# Mutations in a minibinder against a flavin reductase family protein

An arginine on a loop of the target, a bacterial flavin reductase family protein, offered the starting 91-residue minibinder both a long side chain to lie against and a backbone for hydrogen bonding. All structures and binding effects described here were computed and would need confirming by experiment.

Target sequence: MRTLRDALGRFATGVAVVTTTSPGGRRTGVTVNSFTAVSLDPALVLWCLSERAPSVPAFLRAGRFAVNVLAAGQADLSQRFARPAPDKFAGVETCLTPSGLPALAGALAFFACRTVTTYEAGDHRLFIGEVEHFQWQEGEPLVFHGGRYRELCTMDLAMDRIGA

Starting binder: GGSSDDGFYDDNNYDGRENLLTEEEFNFVKSLGKNSDKETFFATAAALAKSGKASSALLSALFYAFEYYFDDDDDEDLDELLELLLRYMRR

Structure prediction before any mutation:
Amino acid sequence: MRTLRDALGRFATGVAVVTTTSPGGRRTGVTVNSFTAVSLDPALVLWCLSERAPSVPAFLRAGRFAVNVLAAGQADLSQRFARPAPDKFAGVETCLTPSGLPALAGALAFFACRTVTTYEAGDHRLFIGEVEHFQWQEGEPLVFHGGRYRELCTMDLAMDRIGA
Amino acid sequence: GGSSDDGFYDDNNYDGRENLLTEEEFNFVKSLGKNSDKETFFATAAALAKSGKASSALLSALFYAFEYYFDDDDDEDLDELLELLLRYMRR
Repeated sequence: MRTLRDALGRFATGVAVVTTTSPGGRRTGVTVNSFTAVSLDPALVLWCLSERAPSVPAFLRAGRFAVNVLAAGQADLSQRFARPAPDKFAGVETCLTPSGLPALAGALAFFACRTVTTYEAGDHRLFIGEVEHFQWQEGEPLVFHGGRYRELCTMDLAMDRIGA
Repeated sequence: GGSSDDGFYDDNNYDGRENLLTEEEFNFVKSLGKNSDKETFFATAAALAKSGKASSALLSALFYAFEYYFDDDDDEDLDELLELLLRYMRR
């Protein structure tokens, strides 16, 4: 039978790794496809995390997070941060930013946020943050659709635009 | 096959394993943090790691919960727990 997950999977999303750091400097991160913009003034974004995710206490305690929007070539990074581990950053190249929050090298965009509020929403917790610093660069995004990683195809230029 | 750590709507969890805590694991970690002192929590987490039978999700949750419930200015115990968990998770 057709499932709710199948139906939700019709909606294409980007892929992001949300990161934070503890007061002691320990880093964590989690892969999500639930990132979206909320407001431009104030600058607000949101993302969702399962209540049963191991990292929930880390994000609640930190009171801050960064969103790293992944590029097309970063599916391995997506998979790394989708799995539970105490140190997902081993061997991961990061960049310095004024925020002190982990910025993943090569990401298309980085949003450093202060957590404004959270809401319990069924089996997930919704985090809303105010953007305090951001950076971005040109590039192709990593896309998630139908349970698979995908890449964009330009409808005007790509030859296979008809195959979409 | 990619699986996701929750906020990722990924139906590739086809092997029946979620990268999330089970309800029993969630309740266990919460109860342990709420009802134990720091030393008891640490010993319990260490024993589970050494057993080789705890899931990666459970071990990760124990680490984050330890930091959450027993944070102090001296993180030597947290560093020790992390090193221990990494040692046994790689086995």

That arginine, R52, met binder L20 and L21. The binder's third helix lay across target P54, P57, R26 and R61, and its fourth reached R26 and P86. Each trial mutated the reference, the best design so far, which was initially the starting binder.

## 1. S3→D, L21→A and D71→S

In simulations of the complex, the variant with S3→D, L21→A and D71→S was predicted to bind less favorably than the reference. It had no reliable pose. Among these binder loop residues, S3 had made no stable contact, L21 had packed and hydrogen-bonded against target R52, and D71 had formed a salt bridge with target R61. Alanine may have offered R52 too little surface, but no mutation was tested alone.

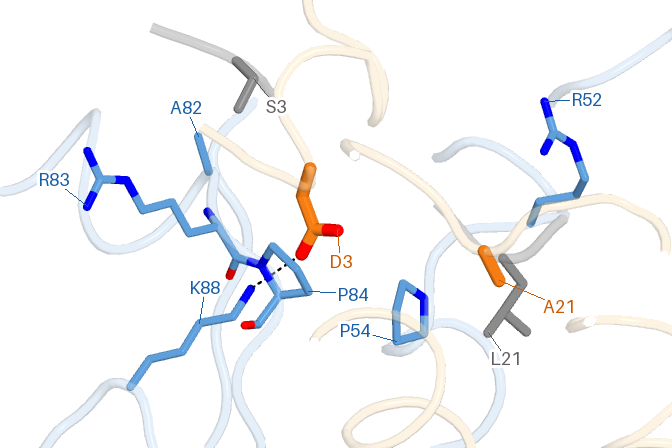
L21→A and S3→D with target R52, P54 and P84; old side chains are gray, new ones orange and target residues blue. Each close-up shows one of several predicted models, with close polar atoms joined by dashes; the text goes by what most predictions agree on, which may be fewer bonds.

## 2. A47→S

The predicted grip of the A47→S variant neither tightened nor loosened appreciably. Although the pose shifted, neither residue at this position in the binder's second helix touched the target consistently. The reference was kept.

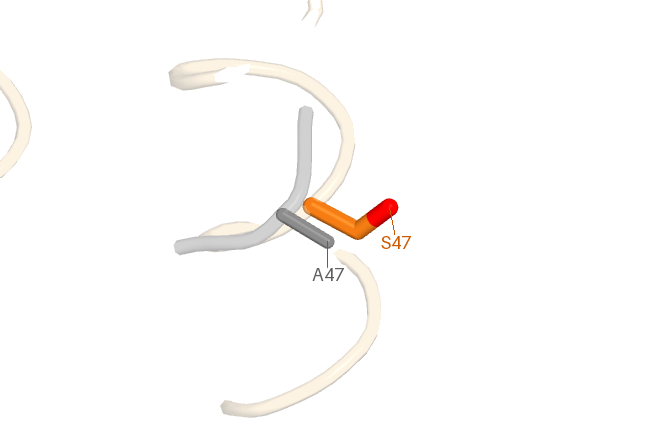
A47→S, with no target residue close enough to draw.

## 3. N12→D and L78→R

For N12→D with L78→R, the model expected binding to hold, and the reference stayed. Binder loop position 12 lost a faint contact with target G147. In the fourth helix, leucine packing on target R26 gave way to a positive charge near R26 and R61. The pose shifted, and binder Y9, N19 and L82 gained contacts with target F144, R83 and R26, respectively, perhaps offsetting the repulsion.

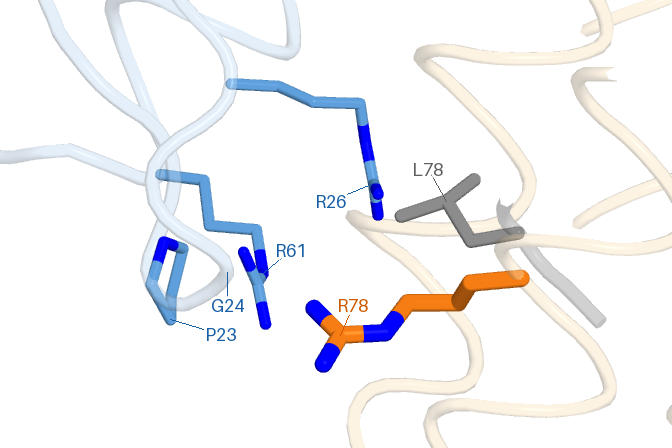
L78→R with target R26 and R61.

## 4. E18→N and F26→K

With E18→N and F26→K, predicted binding was essentially unaffected. The loop asparagine grazed target P84, where glutamate had made no stable contact. In the binder's first helix, F26 had skimmed target E51, whereas lysine lay against R52 in a shifted pose. Neither mutation was retained.

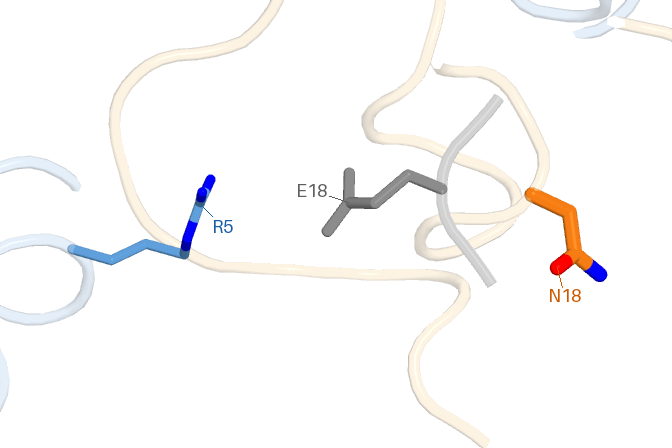
E18→N with target R5.

## 5. E67→K

Compared with the reference, E67→K was predicted to bind far more weakly. Binder E67, in the third helix, had hydrogen-bonded to target S22 and rested against R61; with lysine, no pose could be trusted. Reversing the charge near target R26 and R61 probably replaced attraction with repulsion.

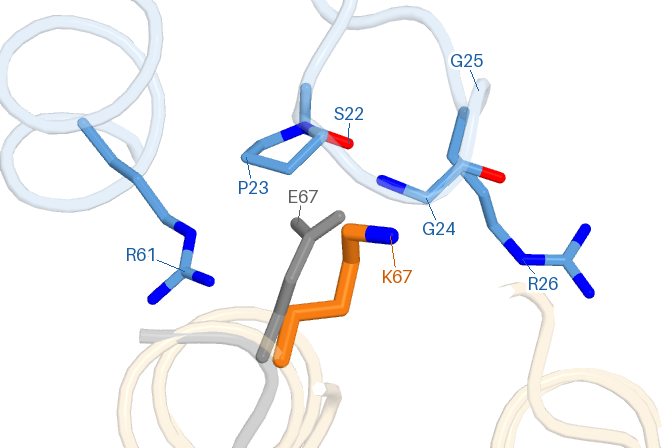
E67→K with target S22, R26 and R61.

## 6. L20→F, A61→G and F63→E

The variant carrying L20→F, A61→G and F63→E was computed to bind far less favorably than the reference. Its placement was uncertain. Binder L20 had lain against target S50, R52 and A53, while the third helix had set A61 against P54 and F63 against R26. A crowded loop, a helix loosened by glycine or lost aromatic packing could each have contributed.

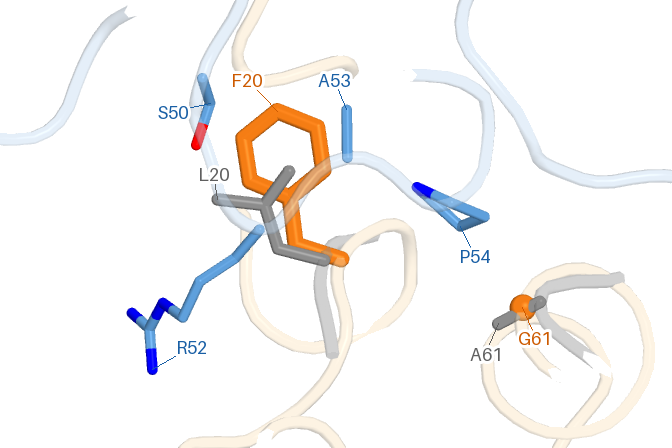
L20→F and A61→G with target S50, R52, A53 and P54.

## 7. T22→V, E67→V and L86→V

With T22→V, E67→V and L86→V, the modelled grip loosened greatly. No dependable pose emerged. Binder loop residue T22 had brushed target R52, and L86, in the fourth helix, had covered target P86. Valine at 67 removed the acid that bonded to target S22, a plausible cost, although valine's poor fit in helices might also have mattered.

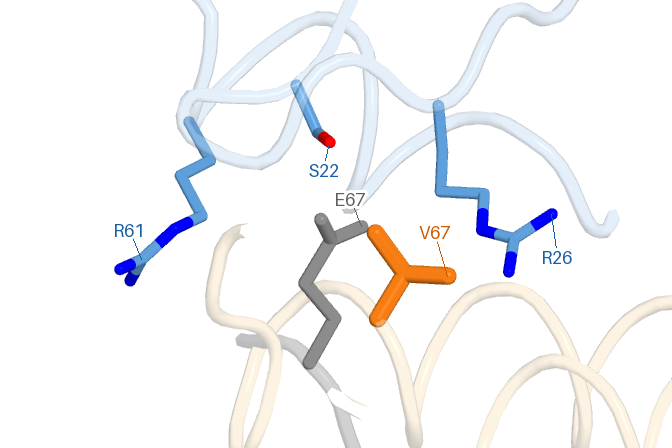
E67→V with target S22, R26 and R61.

## 8. A57→V, E67→R and L85→A

For A57→V, E67→R and L85→A, the model expected binding to fall steeply. The pose was again unresolved. Binder A57, in the third helix, had lightly touched target P54 and P84; L85, in the fourth, had no stable target contact. Arginine at 67 brought positive charge to an already basic patch, but its share of the loss could not be separated.

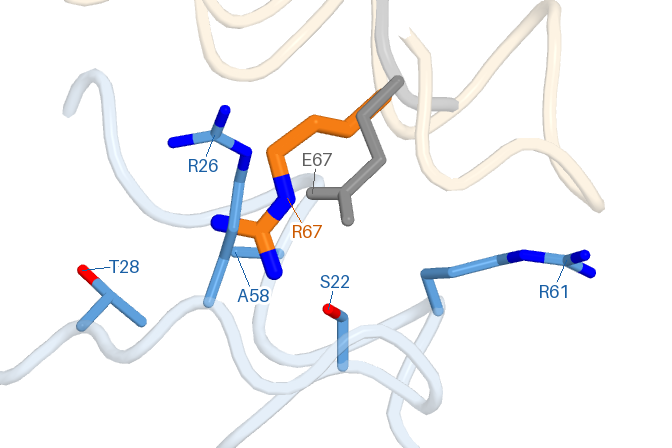
E67→R with target S22, R26 and R61.

## 9. L21→W and F63→Y

Under L21→W and F63→Y, predicted binding suffered badly. The model could not place the binder with confidence. Tryptophan may have disturbed the close backbone pairing of binder position 21 with target R52, or the added hydroxyl at 63 may have fitted poorly beside target R26.

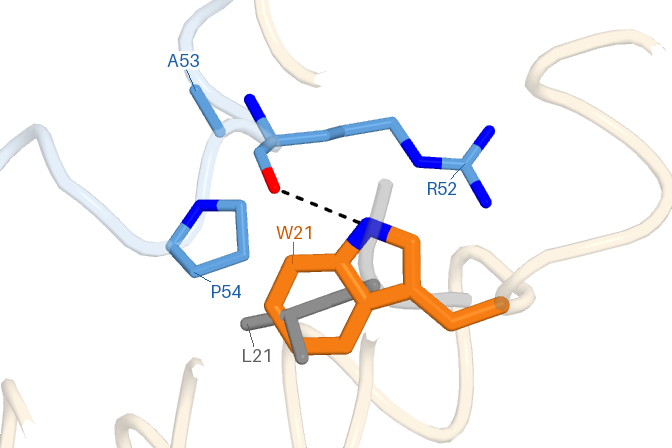
L21→W with target R52, A53 and P54.

## 10. F8→Y, S56→N and L86→E

Against the reference, the variant with F8→Y, S56→N and L86→E was predicted to be stronger, and it became the new reference. Binder loop residue F8 had nestled against target F144 and Y149, whereas tyrosine only grazed G147 and R148. In the third helix, asparagine brushed target P84 as serine had. Glutamate at 86 kept leucine's packing on target P86. These contacts did not explain the gain.

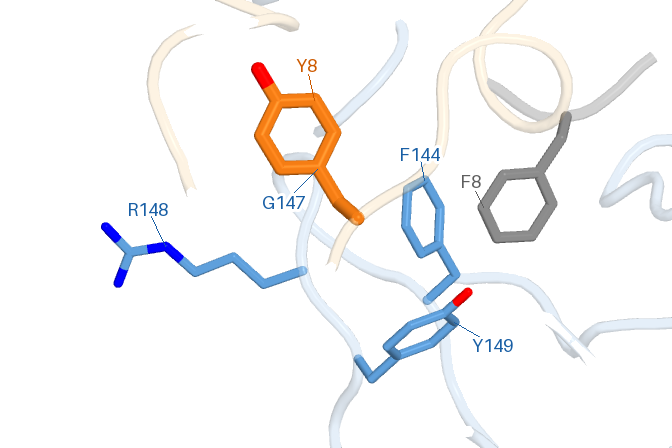
F8→Y with target F144, G147, R148 and Y149, the old binder overlaid on the new pose.

## 11. D5→S

In simulations, the D5→S variant was predicted to bind about as favorably as the reference, which was kept. Neither side chain at this binder loop position engaged the target steadily. The pose shifted and binder N12 left target F144, at no apparent cost.

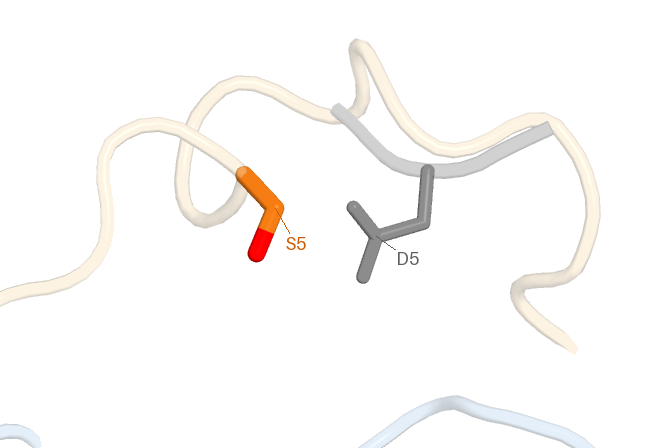
D5→S, with the old binder overlaid on the new pose and no target residue close enough to draw.

## 12. E67→K

When E67→K was applied to the current reference, the predicted grip loosened greatly. Binder E67 had made only marginal contact with target S22, R26 and R61 here, yet lysine again left no reliable pose. This suggested that charge, which acts without close packing, mattered at this position.

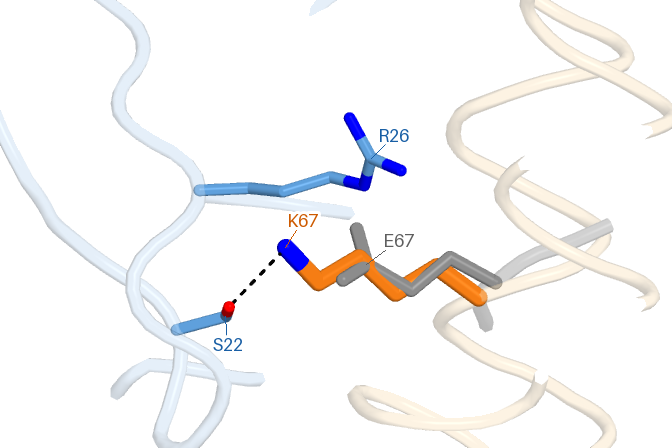
E67→K with target S22 and R26.

## 13. D10→E and L21→Y

For D10→E with L21→Y, the model expected binding to fall, so both were discarded. Binder loop position 10 had no stable target contact either way. Tyrosine at 21 still leaned on target R52 but lost the backbone-to-backbone hydrogen bond, a possible cause. In the shifted pose, binder L20 also left target S50, while binder D71 gained a backbone hydrogen bond to R61.

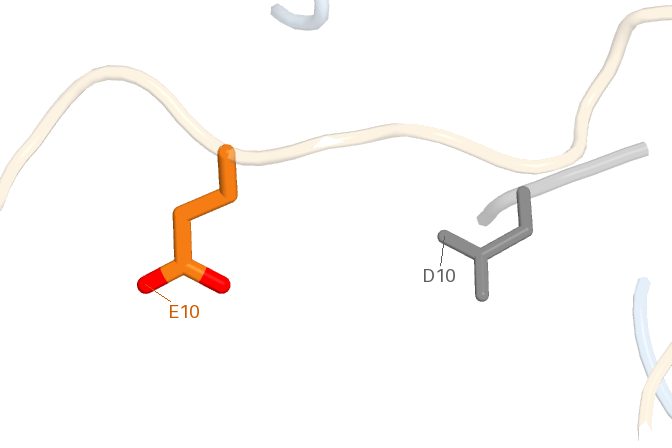
D10→E, with the old binder overlaid on the new pose and no target residue close enough to draw.

## 14. D71→G

With D71→G, predicted binding improved, and the variant became the reference. Aspartate's packing and salt bridge with target R61 gave way to a hydrogen bond from the binder backbone. The pose shifted: binder E86 bonded to the backbone of target D87, and binder N12 left F144. Glycine's flexibility may have let the loop settle more comfortably against R61. The salt bridge appeared dispensable, so its removal alone was unlikely to explain trial 1.

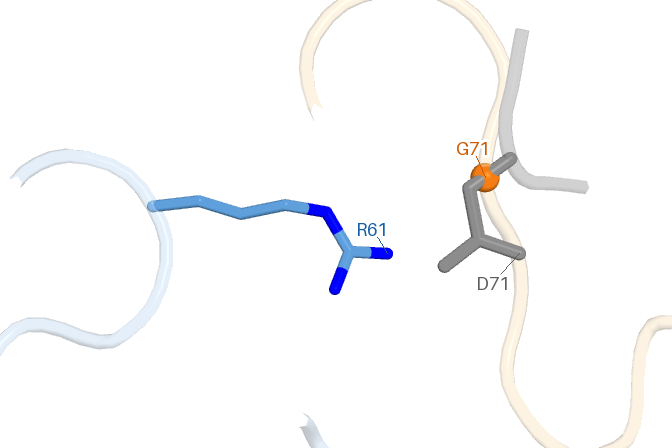
D71→G with target R61.

## 15. D11→I and L20→I

Relative to the reference, D11→I with L20→I was predicted to bind more strongly, and both were retained. Binder loop residue D11 had only skimmed target T31 and V32. Isoleucine settled against V15, T31, V32, N33, F144 and Y149, and its backbone hydrogen-bonded to N33. Binder I20 kept contact with target R52 and A53 but not S50, and binder Y14 left target R5. Replacing a charge with a hydrophobic group in a largely nonpolar patch was the likelier source of the gain, although it was not isolated.

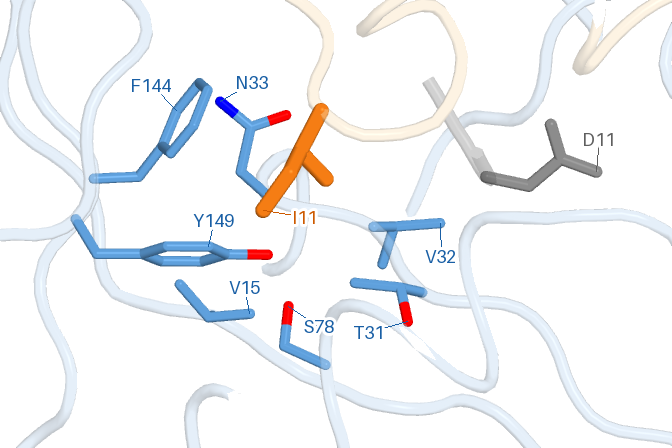
D11→I with target V15, T31, V32, N33, F144 and Y149, the old binder overlaid on the new pose.

## The final design and the target's preferences

The best design carried F8→Y, D11→I, L20→I, S56→N, D71→G and L86→E. It was predicted to bind far better than the starting binder, with a confidently modelled interface.

Final binder: GGSSDDGYYDINNYDGRENILTEEEFNFVKSLGKNSDKETFFATAAALAKSGKASNALLSALFYAFEYYFGDDDDEDLDELLELLERYMRR

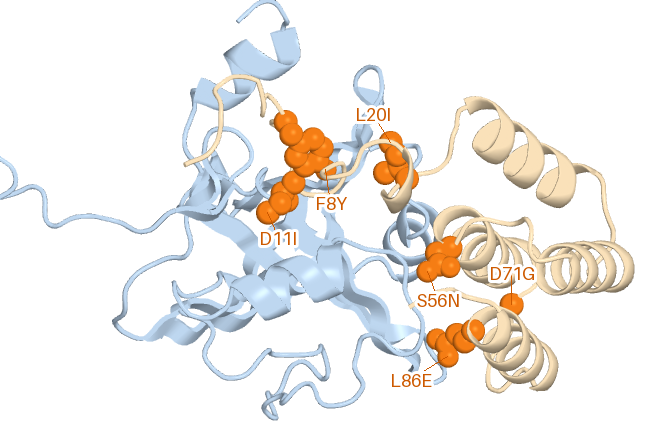
The final complex, with the target pale blue, the binder pale orange and side chains differing from the start as orange spheres.

The predictions favored a branched hydrophobic residue at binder position 11, facing target V15, V32, F144 and Y149, and aliphatic residues at 20 and 21, with backbone pairing to target R52 intact. Near the target's arginines, they favored glycine at 71 and glutamate at 67, which finally formed a salt bridge with R26.

The final model also rested on small residues at binder positions 60 and 61 against target P54, aromatic F63 against R26, and Y64 and Y68 over the T28, P57 and R61 surface. Binder D6, D15 and D79 paired with target R148, R83 and R26, while N56 and E86 bonded to the backbone of target P84 and D87. None of these was tested singly.

The clearest predicted liability was losing the acid at 67, particularly to a positive charge. Alanine or an aromatic ring at 21 also appeared best avoided, although each was tried only alongside other mutations.